Mutating a minibinder against a bacterial YcfA family protein

The target was a YcfA family protein from bacteria.

Target sequence: MSKWTATKAKYVLAALLQIGWNIKRQSGSHRILSRSNWPDYVFAFHDNEEIGPRMLARIAKHTGLRPEDL

Starting binder: SKEIFINLAKQFAEKLVPDKQDGEEMIKLLEESDEEKMKLYFRQIFEQEIDRQREKIDKNPSEEDEEALKMMKEFLEKFLKLAQ

Every structure and every effect on binding described here was computed, not measured in an experiment.

1. The first variant combined S33Y and Q48M. The binder's Ser33 had hydrogen-bonded to the target's Arg25, while Gln48, on helix 3, bonded to the target's Tyr41 and the backbone of Val42 and Ala44, and lay against Phe45. Honestly, the mutant looked like a step backward in predicted binding, so the start remained the baseline. The new tyrosine rested on the target's Ile32, and the methionine on Phe43, Ala44 and Phe45. The tyrosine may have been too bulky beside Arg25, but either mutation could have been responsible.

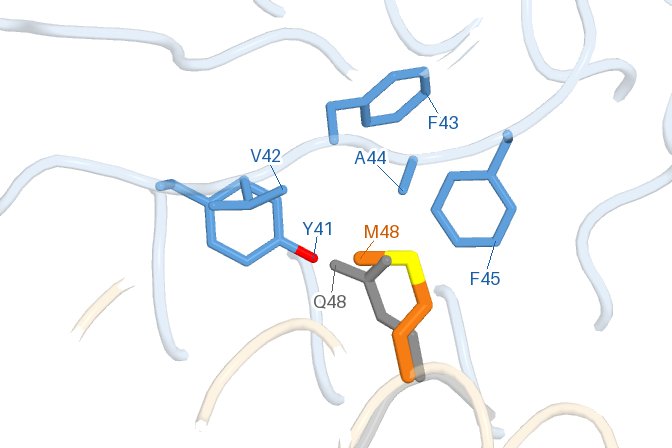
Q48M with the target's Tyr41 through Phe45, the old side chain in gray, the new one in orange and target residues in blue. Here and below, any dashes link polar atoms that lie close in one sampled model; the discussion ignores those that don't recur across predictions.

2. Next came D22N and R52G. The binder's Asp22 had hydrogen-bonded to the target's His46, and Arg52 had engaged the Ala44 backbone, Phe45 and, through a salt bridge, Glu49. Put simply, the pair was predicted to make the binder stick far less tightly, and it was dropped. Asn22 only grazed the target's Ser29 and His30, and Gly52 hardly reached Met55. Losing both charged anchors probably hurt, and glycine can also destabilize a helix.

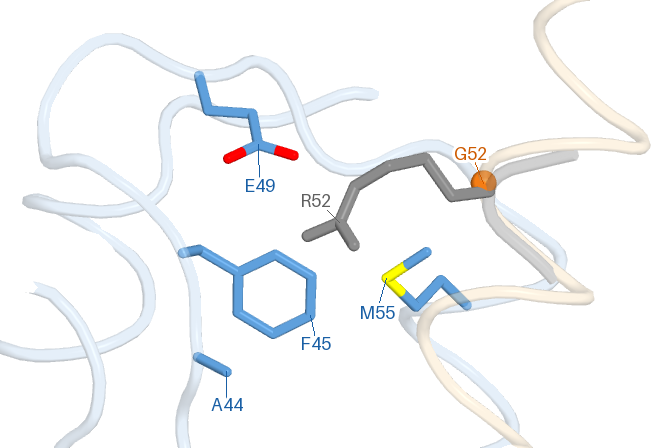
R52G with the target's Ala44, Phe45, Glu49 and Met55.

3. M26F and L29F put aromatic rings on helix 2. The binder's Met26 had leaned on the target's His30, and Leu29 on Ser27 and Ile32, with a backbone bond to Arg25. With these mutations, the modelled hold loosened greatly, and the baseline stood. Phe29 touched the target's Ser27, His30, Ile32 and Val42, but Phe26 scarcely met His30, and the binder's Glu25 came away from Ser27 and Gly28. The rings may have been too large for the helix to seat well.

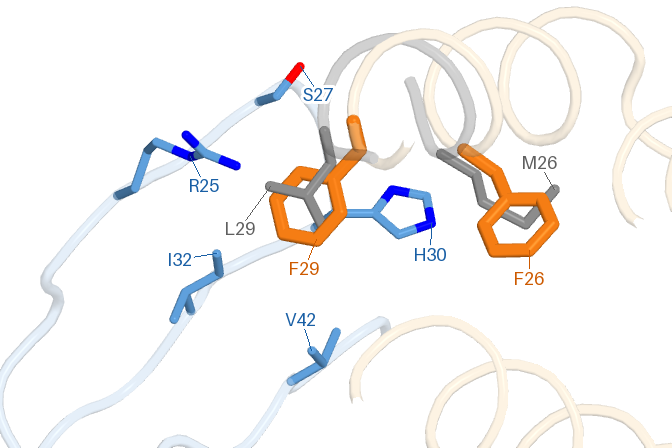
L29F and M26F with the target's Arg25, Ser27, His30, Ile32 and Val42.

4. R54Y and E55Y changed neighbors on helix 3. The binder's Arg54 had lain against the target's own Arg54, while Glu55 bonded to the Gly52 backbone and touched Gly52 and Met55. This variant was predicted to enhance affinity and became the baseline. Tyr54 kept the contact with the target's arginine, and Tyr55 rested on Glu50 and Gly52, hydrogen-bonding to Glu50. Plausibly, the rings supplied broad packing surfaces while removing a positive charge near an arginine and a negative one near a glutamate.

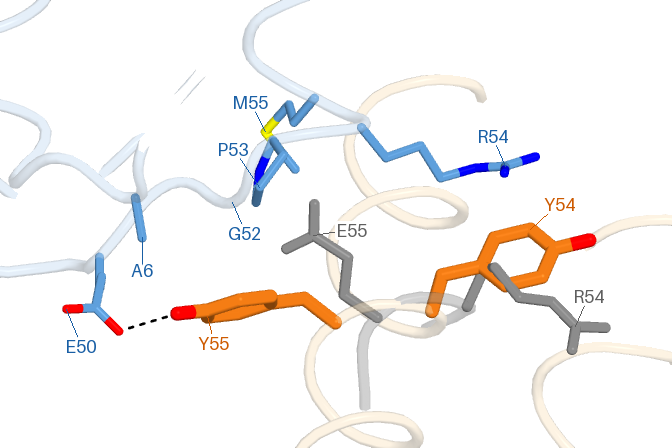
E55Y and R54Y with the target's Ala6, Glu50, Gly52, Pro53, Arg54 and Met55.

5. Back on helix 2 came E25D and M26L. In the new baseline, the binder's Glu25 bonded to the backbone of the target's Ser29, and Met26 only brushed His30. Honestly, this mutant looked like an improvement in computed binding, and both mutations were carried forward. Asp25 lay against the target's Gly28 and bonded to both the backbone and side chain of Ser29, while Leu26 stayed marginal. The shorter acid may have suited that loop better, though it was not tested alone.

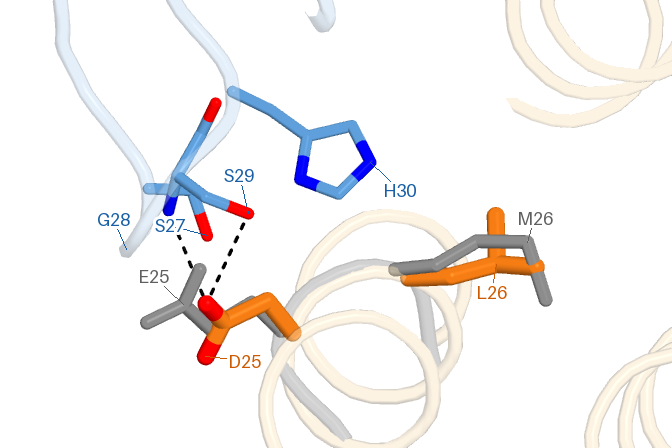
E25D and M26L with the target's Ser27, Gly28, Ser29 and His30.

6. L29I and I45H altered the hydrophobic contacts. The binder's Leu29 now covered the target's Ser27, His30, Ile32 and Val42, and Ile45 touched His30 and Val42. Put simply, the model had this binder sticking less tightly, so it was set aside. Both new residues lost the target's Val42, and the binder's Asp25 slid from Gly28 and Ser29 toward Ser27 and His30. A differently branched side chain and a polar ring probably fitted this nonpolar patch less well.

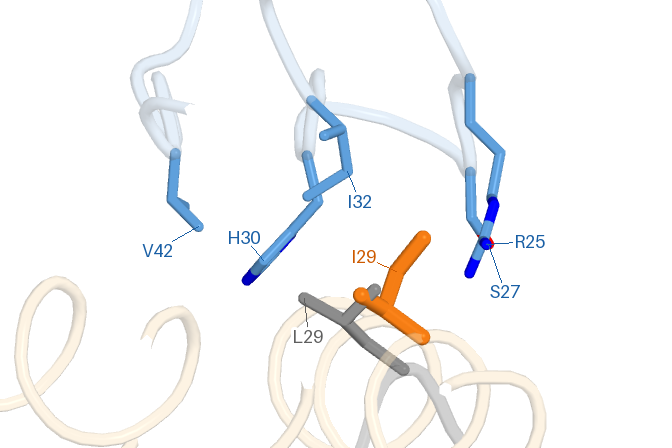
L29I with the target's Arg25, Ser27, His30, Ile32 and Val42.

7. N7D and Q11E added negative charge to helix 1, where neither the binder's Asn7 nor Gln11 had steady contact with the target. With this pair, the predicted hold was essentially unchanged, and so was the baseline. The new acids made no lasting contact either, and presumably lay too far away to matter.

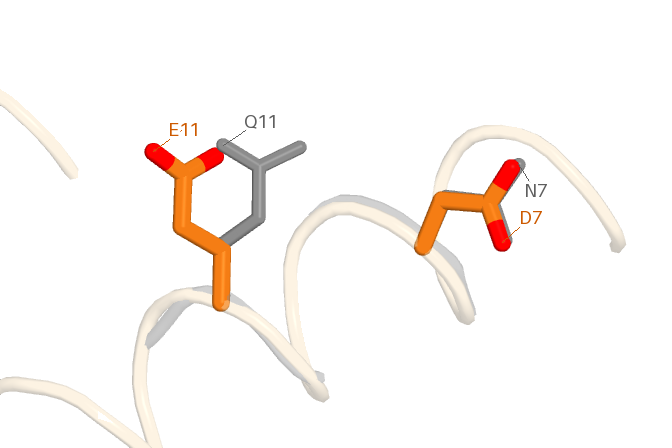
N7D and Q11E, with no target residue close enough to draw.

8. E3Q and D65N removed negative charge from helices 1 and 4. The binder's Glu3 and Asp65 had no regular partners on the target. The variant was computed to preserve affinity and was not adopted. Both amides also stayed clear of the target, which likely explained the indifference.

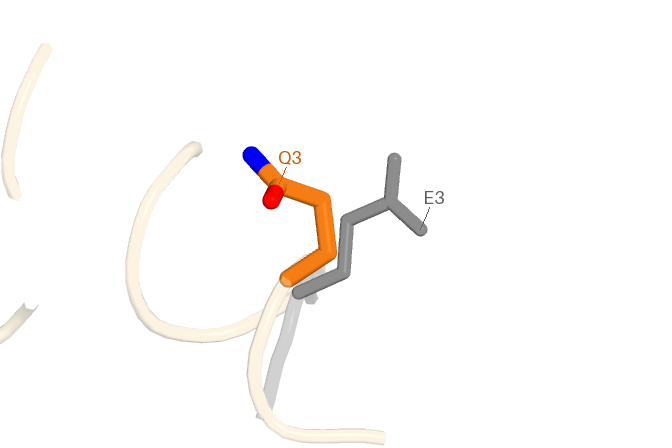
E3Q, with no target residue near enough to be shown.

9. E47H and Y55S came next. The binder's Glu47 had formed a salt bridge with the target's Arg58 and a hydrogen bond with His62, while Tyr55 held Glu50 and Gly52. Honestly, the prediction was a long step backward, and the baseline stayed. Neither replacement kept a steady contact. Histidine lacked the negative charge and serine the reach, so helix 3 probably lost support at both sites.

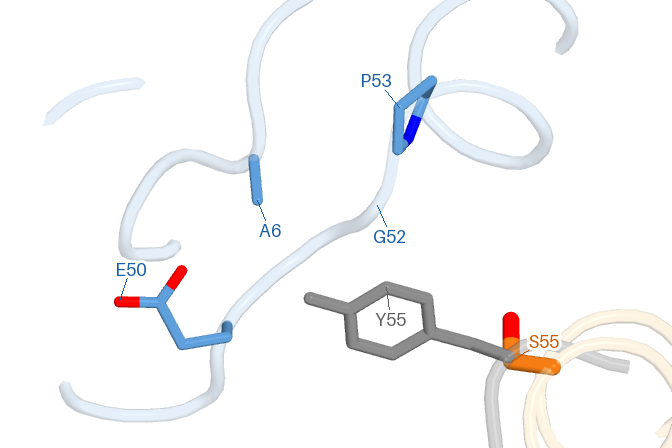
Y55S with the target's Ala6, Glu50, Gly52 and Pro53.

10. V17I and I45V swapped similar side chains. The binder's Val17 sat in a loop with no steady target contact, and Ile45 lay on the target's His30 and Val42. Put simply, the binder was expected to stick about as before, and neither mutation was kept. Ile17 remained out of contact, and Val45 only skimmed His30 and Val42. Close packing at position 45 therefore seemed dispensable, at least with a small nonpolar residue there.

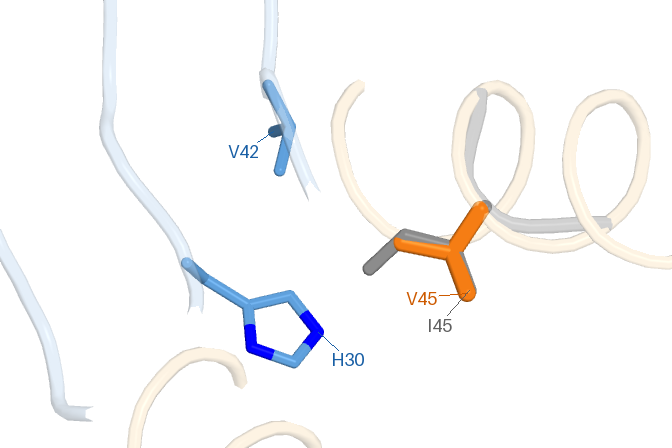
I45V with the target's His30 and Val42.

11. Y41K and Q48K placed lysines on helix 3. The binder's Tyr41 had covered the target's Ile32, Asp40 and Val42, hydrogen-bonding to Asp40. Gln48 had bonded to the target's Tyr41 and Val42 backbone and touched Phe45 and Met55. With the lysines, the predicted hold loosened drastically, and the variant was discarded. The model could not place the binder reliably, so there were no new contacts to interpret. Burying charges against largely nonpolar surface was a plausible cause.

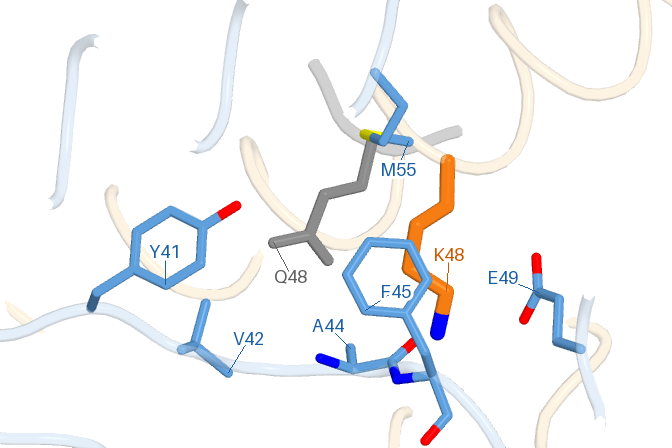
Q48K, laid onto the baseline's pose, with the target's Tyr41, Val42, Ala44, Phe45, Glu49 and Met55.

12. Y41V was paired with D51E. The binder's Tyr41 had spanned the target's Ile32, Asp40 and Val42, while Asp51 touched Met55 and formed salt bridges with Arg54 and Arg58. This variant was predicted to lower affinity sharply and was left behind. Glu51 retained all the aspartate's partners, but Val41 reached only the target's Val42, and the binder's Asp25 lost its bonds to Ser29. That pointed toward the missing tyrosine, without clearing the longer acid.

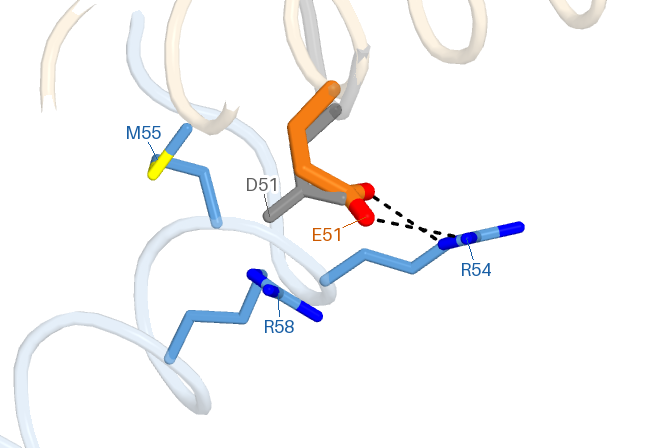
D51E with the target's Arg54, Met55 and Arg58.

13. Then came L26N and Q48I. The binder's Leu26 had hardly touched the target's His30, whereas Gln48 bonded to Tyr41 and the Val42 backbone and lay against Phe45 and Met55. Honestly, the mutant looked like a wash in the model, and the baseline held. Asn26 gained a hydrogen bond to the target's His30, and Ile48 kept the packing but lost the glutamine's bonds. Either those bonds were dispensable or the asparagine made up for them.

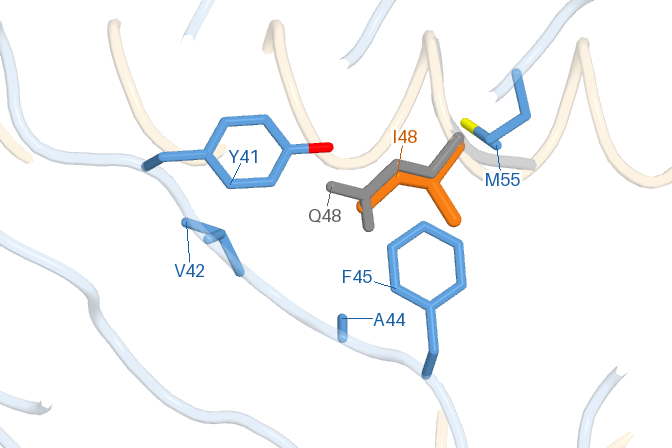
Q48I with the target's Tyr41, Val42, Ala44, Phe45 and Met55.

14. Q44L and R52S both fell on helix 3. The binder's Gln44 had bonded to the backbone of the target's Asp40 and Val42 and touched Tyr41, and Arg52 had held Ala44, Phe45 and Glu49. Put simply, this binder was predicted to stick much less tightly, and it went no further. Leu44 contacted the target's Tyr41, Val42 and His62 but could not replace the backbone bonds, while Ser52 kept only a hydrogen bond to Glu49. Extra nonpolar contact apparently could not repay those losses.

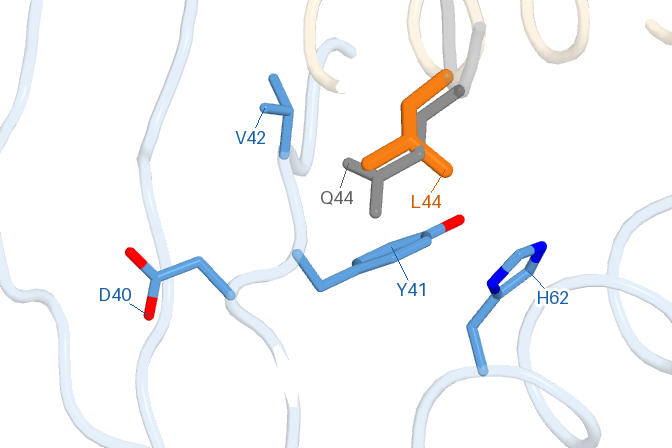
Q44L with the target's Asp40, Tyr41, Val42 and His62.

15. Y41W and E47R enlarged a ring and reversed a charge. The binder's Tyr41 had bonded to the target's Asp40 and covered Ile32 and Val42, and Glu47 had paired with Arg58 and His62. With this combination, the computed hold loosened, and the baseline remained. Trp41 kept the packing and added the target's Tyr41, but lost the hydrogen bond. Arg47 sat against the target's Arg58, so repulsion was a likely contributor.

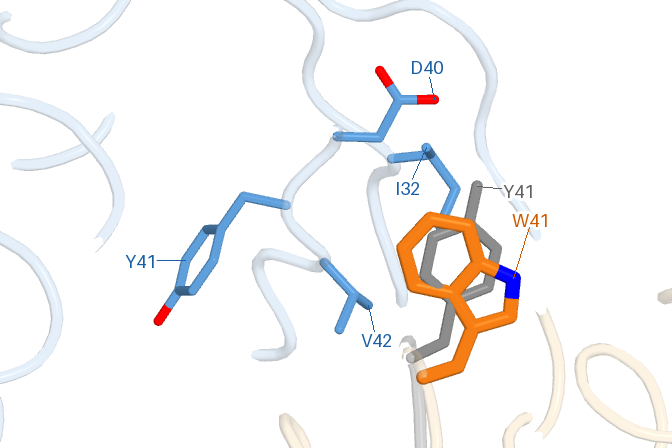
Y41W with the target's Ile32, Asp40, Tyr41 and Val42.

16. Y54L and Y55S replaced the adjacent tyrosines. The binder's Tyr54 had rested on the target's Arg54, and Tyr55 on Glu50 and Gly52. The variant was modelled as strongly affinity-lowering and was rejected. Leu54 still touched the target's Arg54, but Ser55 lost both of the tyrosine's partners. The binder's Glu47, Asp51 and Lys59 each lost a salt bridge, although Asp58 gained one. As in variant 9, the large loss suggested that the ring at position 55 mattered.

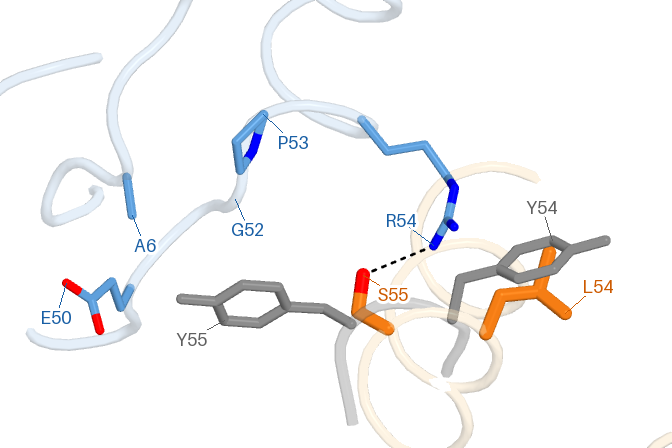
Y55S and Y54L with the target's Ala6, Glu50, Gly52, Pro53 and Arg54.

17. D22S and E47T exchanged acids for small alcohols. The binder's Asp22 had bonded to the target's Ser29 and His46, and Glu47 to Arg58 and His62. Honestly, this looked like a major step backward in predicted binding, and the baseline stood. Ser22 merely brushed the target's Ser29, His30 and His46, while Thr47 touched Arg58 without a salt bridge. Both sites seemed to prefer a carboxylate, though their shares of the loss were unknown.

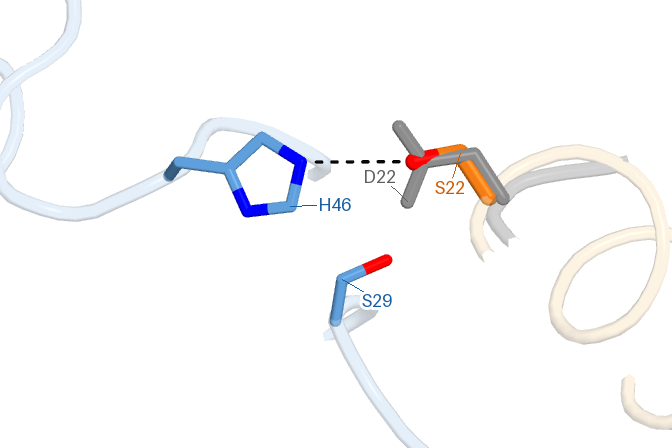
D22S with the target's Ser29 and His46.

The best design was variant 5, carrying E25D, M26L, R54Y and E55Y. It was predicted to bind better than the start, with a confidently modelled interface.

Final binder: SKEIFINLAKQFAEKLVPDKQDGEDLIKLLEESDEEKMKLYFRQIFEQEIDRQYYKIDKNPSEEDEEALKMMKEFLEKFLKLAQ

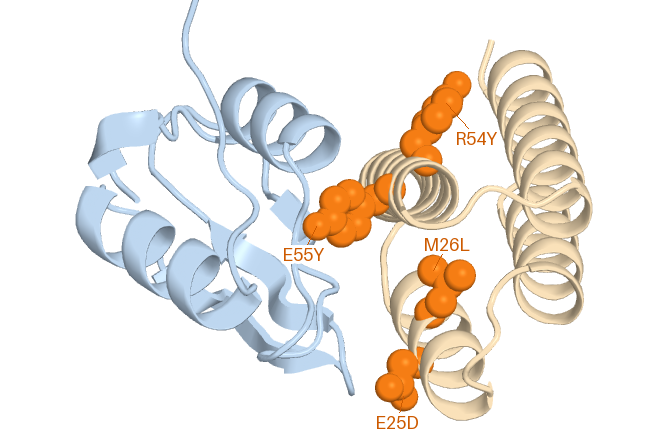
The final complex, with the target in pale blue, the binder in pale orange and the side chains that differ from the start as orange spheres.

So what did this target want? Since mutations came in pairs, each preference is an inference. On the binder's helix 2, the predictions favored aspartates at 22 and 25, facing the target's His46 and Ser29, and leucine at 29 over Ile32 and Val42. On helix 3, they favored tyrosine at 41 over that same patch and glutamine at 44 to bond the target's backbone. They also favored acids at 47 and 51 facing the target's Arg58, arginine at 52 for Glu49, and tyrosines at 54 and 55 against Arg54, Glu50 and Gly52.

Binder position 45 tolerated valine, 48 tolerated isoleucine alongside Asn26, and the tested sites away from the interface made little difference. The predictions argued against crowding helix 2 with aromatic rings, putting lysines at 41 and 48, removing or reversing the charges at 22, 47 and 52, and shrinking the tyrosines at 41 and 55.